Substitutions in a minibinder against bacterial D,D-heptose 1,7-bisphosphate phosphatase

The starting design was a 78-residue helical minibinder that laid its first and third helices against a mostly helical patch of bacterial D,D-heptose 1,7-bisphosphate phosphatase. All complexes were modelled, and the outcomes were predicted from them rather than measured.

Target sequence: MKERAVFLDRDGVINKVIFRDGHPASPRNLKEFVLNDGIRQAIRKLKDFGFRIIVVSNQPDVARGEITQGLLDLVTQRMRWEIPIDDVYICPHDDIHQCSCRKPKPGMLFKAAYQWEIDLSSSFLIGDTWKDIEAGKAAGCKTILLNAPYNQDVHCDFRVKLLAEAVDIIVTTPV

Starting binder: RRRRRSDLSPEEAAEDARMLPILRKVLRKNLADQRYAEQVFEVVKDGTPEDAFDFLDEVLSNPGVDPEELLARVRARA

Here is the predicted structure of the unmutated complex.
């Protein structure tokens, strides 16, 4: 394996979360899909340093009937049109489905590593939930948590306030 | 932002070309009337990439309304 990657969660990292009933939730339409501040610059810089940019996202609203697969595809293509992502892996399942891909399981990271010949031990994951961190750890990635009110009790390798800080950690970390 | 397809870089044009079949599939999957879905897709092909997403969001919210009217609504809000 000879490629390095940055695995990105979508909601809370690439785009702003939506709050429903006081809980962080995914956008359910295009109007709710709003890029996080600094994401364009962060991804450009990581690509300039030679990282593959791979999105890994749990989207259980599909299984829950809150969003159709078609609308999820539309949101996904809008994201890929706006920022230079190399690939996207989405788990549409809920916990009851007992799939192998839903974070905190590392299945999506393993699939991407196989497809892109990624060295996971020299790769990073940026996420905003415990499920992201645990998926990254299980895959053997270095993990970075983007600080948020809903993740104060999450244990992680690095906790950052801004995406730019995550980029600085990644580009200054020896291979 | 609002660019014609002819103004796209080669890389952007390749991504746009990959996008169009996917958007057609989204329309066929989400609109019951397949002739209407194809009519909508023809409007997508003539528009800008930026218009496409806002236009399709409007279409999925108002199935069966004239696609040119929906595109005009989108452009009026821009």
């Amino acid at each position: 394996m000879k490629e390095r990657a940055v695995f990105l969660d979508r909601d809370g990292v690439i785009n702003k979360v939506i709050f429903r009933d006081g809980h962080p939730a995914s956008p359910r339409n295009l109007k709710e899909f709003v890029l996080n501040d600094g994401i364009r610059q962060a991804i450009r810089k990581l690509k300039d340093f030679g990282f593959r940019i791979i999105v890994v996202s749990n989207q259980p609203d599909v299984a829950r009937g809150e969003i159709t697969q078609g609308l999820l595809d539309l949101v996904t293509q809008r994201m890929r049109w706006e920022i230079p992502i190399d690939d996207v892996y989405i788990c549409p399942h809920d916990d009851i489905h007992q799939c192998s891909c839903r974070k905190p399981k590392p299945g999506m990271l393993f699939k991407a590593a196989y497809q892109w010949e990624i060295d996971l031990s020299s790769s990073f994951l940026i996420g905003d939930t415990w499920k992201d961190i645990e998926a990254g750890k299980a895959a053997g990635c270095k993990t970075i948590l983007l600080n948020a009110p809903y993740n104060q009790d999450v244990h992680c390798d690095f906790r950052v306030k801004l995406l730019a800080e995550a980029v600085d950690i990644i580009v200054t970390t020896p291979v | 932002r609002r660019r014609r397809r002819s103004d796209l870089s080669p890389e952007e044009a390749a991504e746009d070309a990959r996008m169009l079949p996917i958007l057609r599939k989204v329309l066929r999957k989400n609109l019951a009337d397949q002739r209407y879905a194809e009519q909508v897709f023809e409007v997508v092909k003539d528009g800008t990439p930026e218009d496409a997403f806002d236009f399709l969001d409007e279409v999925l919210s108002n199935p069966g309304v004239d696609p040119e009217e929906l595109l005009a609504r989108v452009r009026a809000r821009a």

From binder helix 3, Phe53 rested against the target's Leu74, Gln77, Arg78 and Trp81. Around it, Leu56 and Leu60 met target Leu74, Pro49 met target Trp81, and Asp57 met target Leu30. From helix 1, Ile22 lay against target Gln77 and Val26 against target Asp73, while Arg18 sat near the target's similarly charged Arg80. This design was the first reference, the best design so far, on which each mutant was built and against which it was judged.

1. Changing binder Phe53 to Tyr lowered predicted affinity. The phenyl ring had occupied the middle of the site, among target Leu74, Gln77, Arg78 and Trp81. An added hydroxyl may have been costly to bury there, but the mutant could not be placed reliably, so its contacts remained unknown.

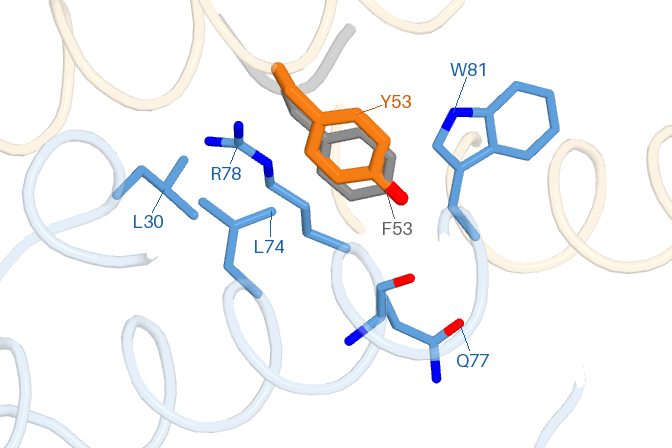
Phe53 to Tyr, with the old side chain in gray, the new one in orange, and target Leu30, Leu74, Gln77, Arg78 and Trp81 in blue. Each close-up shows one of several predicted models, with close polar atoms joined by dashes; the text counts only contacts that most of the models share.

2. The Phe53 to Asn mutant was expected to be a weaker binder. It too lacked a trustworthy binding geometry. A small amide cannot cover what a phenyl ring covers, and together with Tyr, it suggested that this position favored a large, wholly nonpolar side chain.

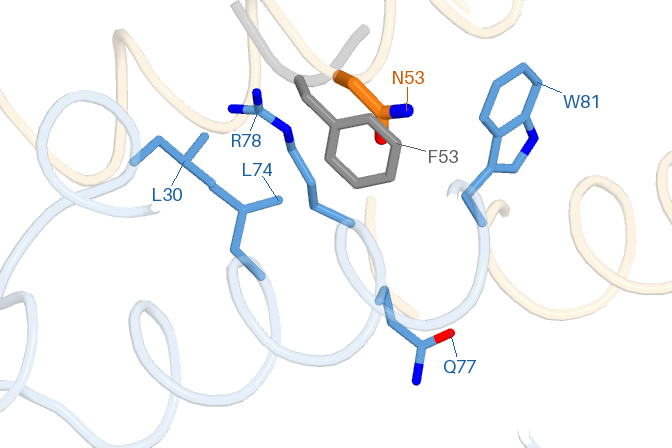
Phe53 to Asn, overlaid on the reference pose, with target Leu30, Leu74, Gln77, Arg78 and Trp81.

3. With Ile22 to Gln in helix 1, predicted affinity rose sharply, and this mutant became the reference. Ile had pressed against target Gln77, whereas Gln only grazed it, and binder Arg18 was no longer close to target Arg80. Reduced charge repulsion may have helped, as may a flexible, helix-friendly polar residue beside the target's amide.

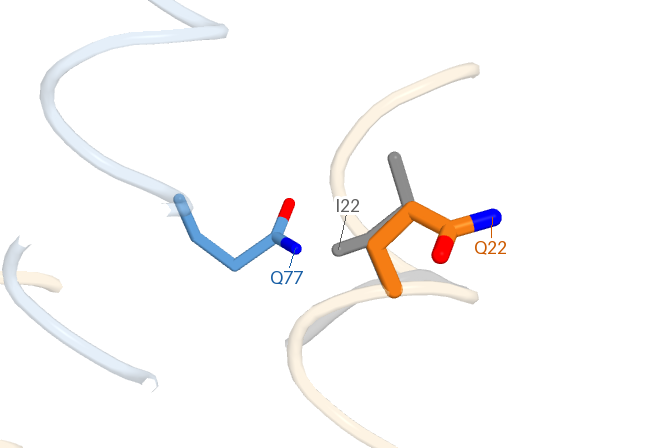
Ile22 to Gln beside target Gln77, with the earlier binder overlaid on the new pose.

4. Leu60 to Met, in helix 3, was predicted to destabilize the complex greatly. In the new reference, Leu60 nestled against target Gly70, Leu71 and Leu74. Met kept both leucines but lost Gly70, while binder Asp16 gained contact with target Trp81. Branched Leu probably fitted the shallow surface over the glycine better than a linear chain did.

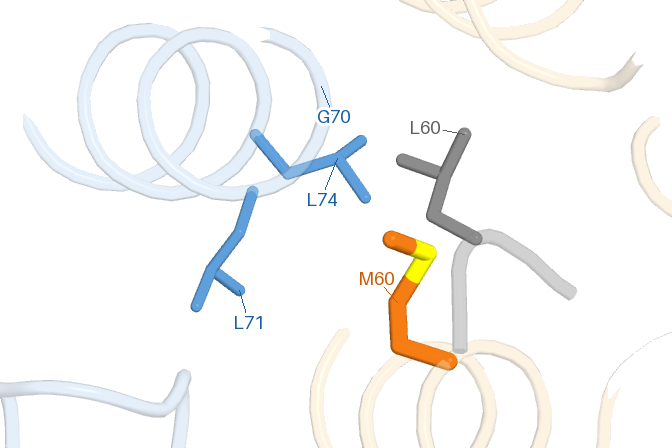
Leu60 to Met with target Gly70, Leu71 and Leu74.

5. For Asn30 to Glu, in helix 1, the predicted effect was strongly negative. Asn had hydrogen-bonded to target Asp73 and to the backbone of target Gly70. Glu still touched Gly70 but bonded to target Thr68 instead. Binder Phe53 and Leu60 also lost some packing, and Arg18 again approached target Arg80. A likely cause was that a carboxylate cannot donate hydrogen bonds as an amide does, and would be repelled by Asp73.

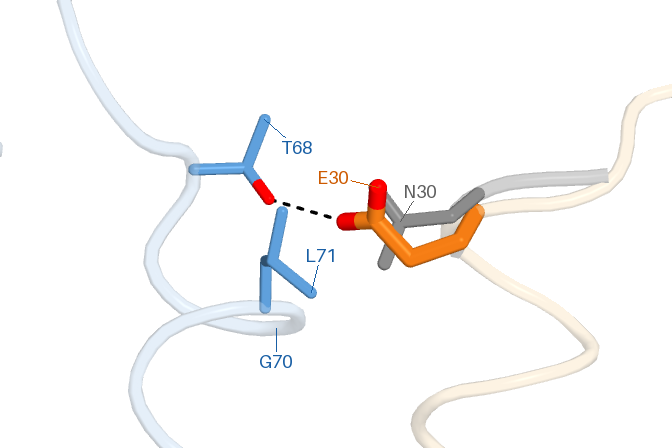
Asn30 to Glu near target Thr68, Gly70 and Leu71, with the reference binder overlaid on the mutant's pose.

6. Leu56 to Trp, in helix 3, was far inferior by the score. The indole kept the contact with target Leu74 and also reached Gln77, but binder Leu23 lost its own contact with Gln77, and Phe53 came away from target Leu30. The extra bulk seemed to disturb neighboring packing.

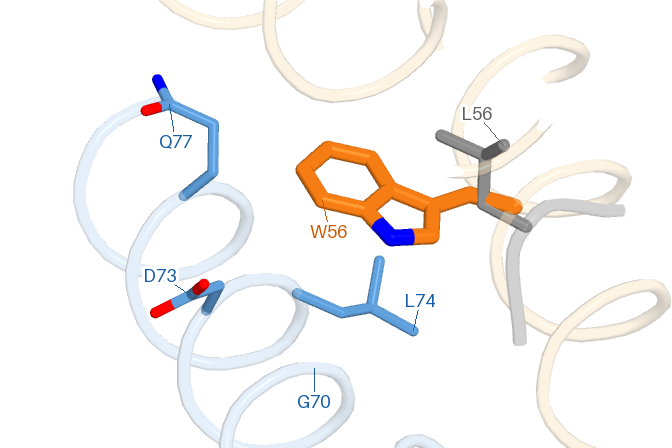
Leu56 to Trp among target Gly70, Asp73, Leu74 and Gln77.

7. Leu56 to Met left predicted affinity essentially unchanged, and the reference kept Leu. Both side chains lay against target Leu74, and a new contact between binder Asp16 and target Trp81 brought no evident benefit. Unlike position 60, this position apparently tolerated a different nonpolar shape of similar size.

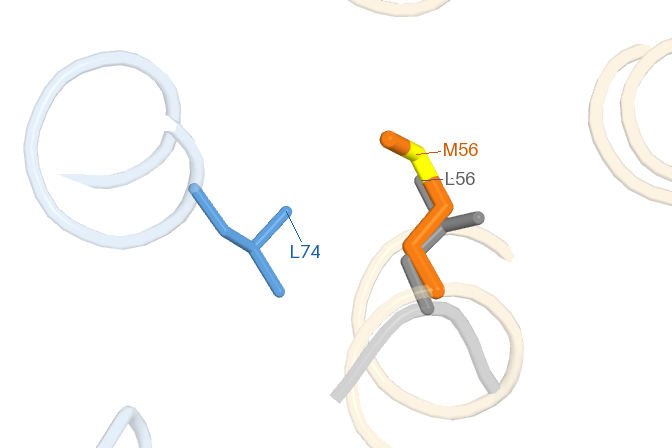
Leu56 to Met beside target Leu74.

8. Predicted affinity fell steeply with Leu60 to Asn. Where Leu had covered target Gly70, Leu71 and Leu74, Asn merely brushed Leu71. Binder Asn30 also lost its bond to the Gly70 backbone, and Phe53 its contact with Leu74. Binder Asp16 and Leu20 picked up target Trp81, but this evidently did not make up for the lost hydrophobic packing.

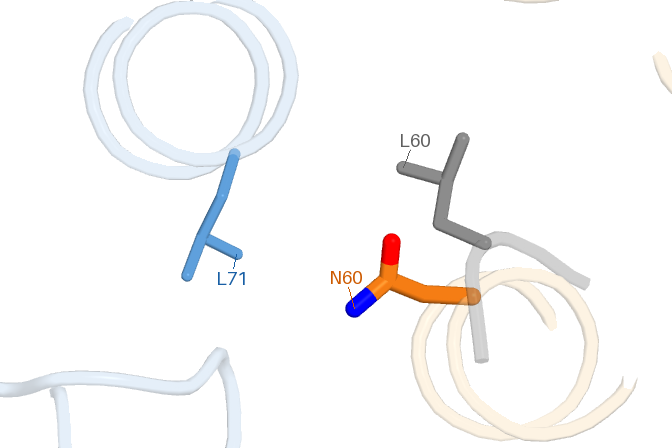
Leu60 to Asn near target Leu71, with the reference binder superimposed on the mutant's pose.

9. Gln22 to Thr had a negative predicted effect. Thr sat more closely against target Gln77 than Gln had, while neighboring binder Leu23 lost contact with that residue. Like the original Ile, Thr branches next to the backbone, which may have suited this helical position less well.

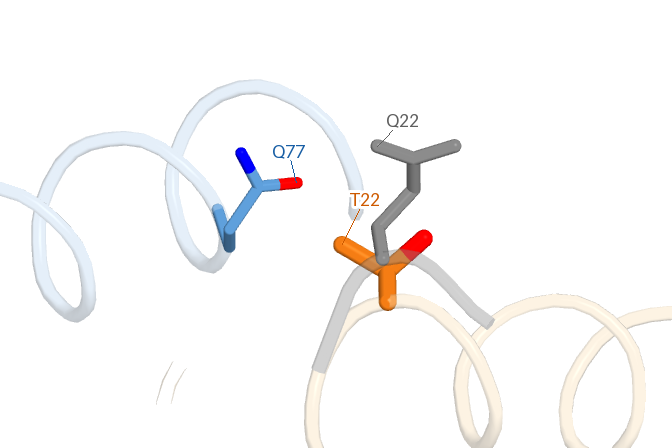
Gln22 to Thr beside target Gln77.

10. Leu23 to Ile, in helix 1, was expected to give a weaker binder. Leu had leaned on target Gln77, whereas Ile made no consistent contact with the target. The two are isomers, so the difference probably lay in shape, with Leu carrying its bulk farther from the helix.

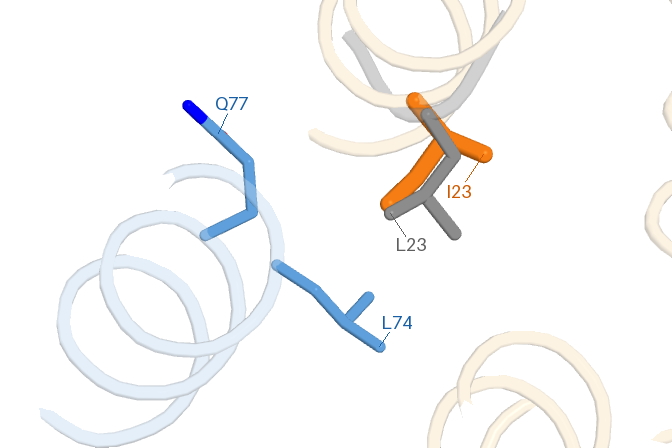
Leu23 to Ile with target Leu74 and Gln77.

11. Met19 to Gln, also in helix 1, was predicted to destabilize the complex severely. Met had lain across target Gln77 and Trp81. Gln kept the Trp81 contact and hydrogen-bonded to Gln77, and binder Asp16 and Leu20 now reached Trp81 too. However, Phe53 and Leu56 both lost target Leu74, and Leu60 lost target Gly70. The new interactions appeared to be a poor trade for the nonpolar packing of helix 3.

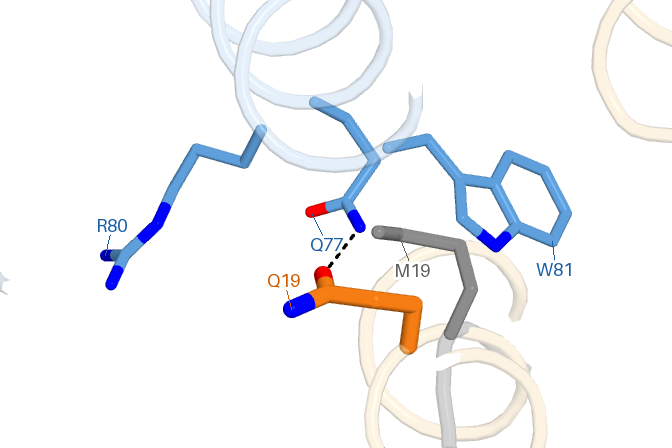
Met19 to Gln with target Gln77, Arg80 and Trp81.

12. The Leu56 to Gln mutant was much inferior by the score. Gln still met target Leu74, but helix 1 loosened: Met19, Leu23 and Val26 parted from target Trp81, Gln77 and Asp73, respectively. Since the similarly sized Met had been tolerated, polarity was the likelier problem.

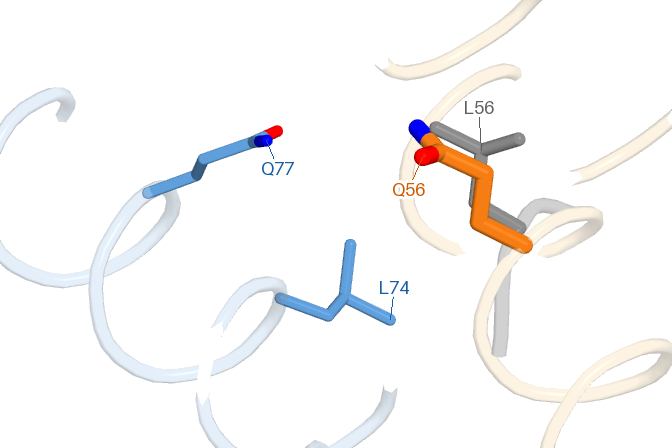
Leu56 to Gln with target Leu74 and Gln77.

13. Ser61 to Trp, in helix 3, brought a large fall in predicted affinity. Ser had made only glancing contact with target Leu71, and no dependable arrangement emerged for the mutant. The indole may have been too big for this edge of the interface, though there were no contacts to confirm that.

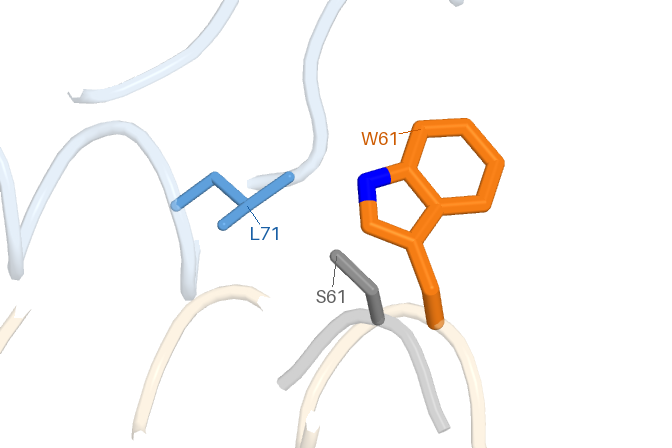
Ser61 to Trp, overlaid on the reference pose, near target Leu71.

14. Gln22 to His was inferior by the score. The ring made fuller contact with target Gln77 than Gln had, and nothing shifted elsewhere, so the contacts did not explain the loss. As with Ile and Thr, closer packing here did not translate into a better prediction.

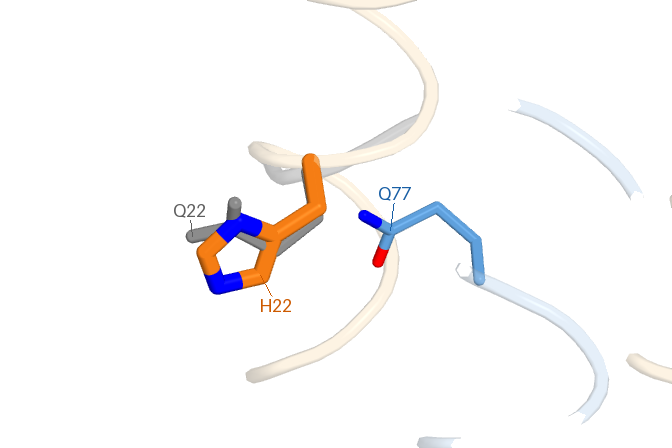
Gln22 to His beside target Gln77.

15. Pro49 to Met, in helix 3, was predicted to stabilize the complex, and the substitution was kept. Met lay against target Trp81 as Pro had. In addition, binder Asp16 gained a hydrogen bond to Trp81, and binder Glu50 formed a salt bridge with target Arg78, although it also came near the target's acidic Glu82. The longer, more flexible side chain may have let the binder settle around the indole so that these polar interactions could form.

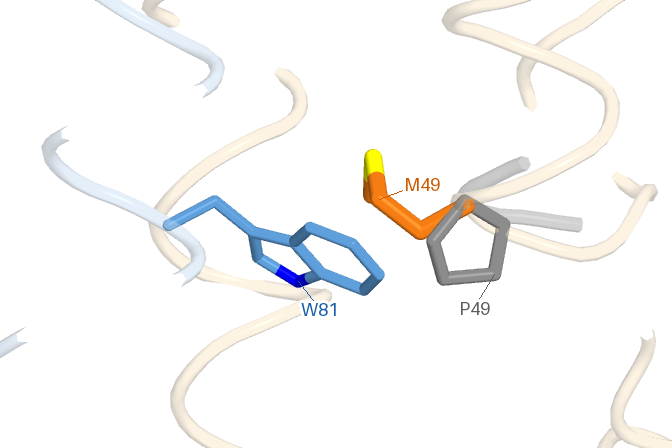
Pro49 to Met beside target Trp81.

The best design overall carried Ile22 to Gln and Pro49 to Met. It was expected to be a much stronger binder than the start, and its interface was modelled with confidence.

Final binder: RRRRRSDLSPEEAAEDARMLPQLRKVLRKNLADQRYAEQVFEVVKDGTMEDAFDFLDEVLSNPGVDPEELLARVRARA

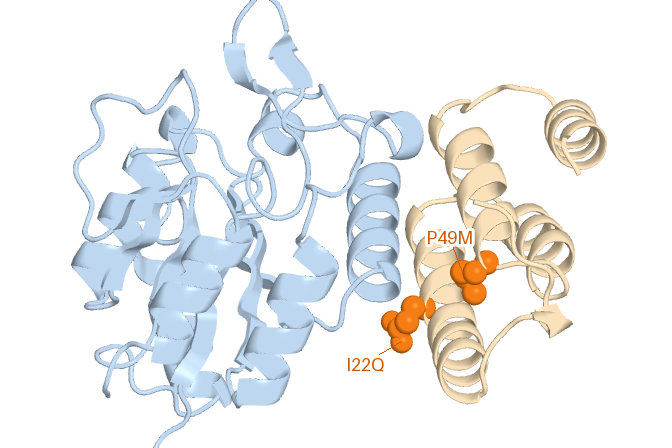
The whole final complex, with the target in pale blue, the binder in pale orange, and the substituted side chains Gln22 and Met49 as orange spheres.

The predictions favored a nonpolar core over the target's Leu71, Leu74 and Trp81. On the binder, that meant Phe at 53, Leu at 60, and a medium-sized hydrophobic residue, Leu or Met, at 56. Met19 and Leu23 covered target Gln77, and both Met19 and Met49 met Trp81. At 22, Gln was preferred to Ile, Thr and His; it did pack against Gln77 in the final complex, so the kind of side chain seemed to matter more than the contact itself.

Polar interactions surrounded this core. Binder Asn30, bonded to target Gly70 and Asp73, was strongly favored over Glu. The final model also had Asp16 bonded to target Trp81, and salt bridges from Lys29, Glu50 and Asp57 to target Asp73, Arg78 and Lys31, respectively, though none of these was tested directly. The predictions disfavored polar groups at binder positions 19, 53, 56 and 60, a negative charge at 30, Trp at 56 or 61, and even conservative changes of shape at Leu23 and Leu60.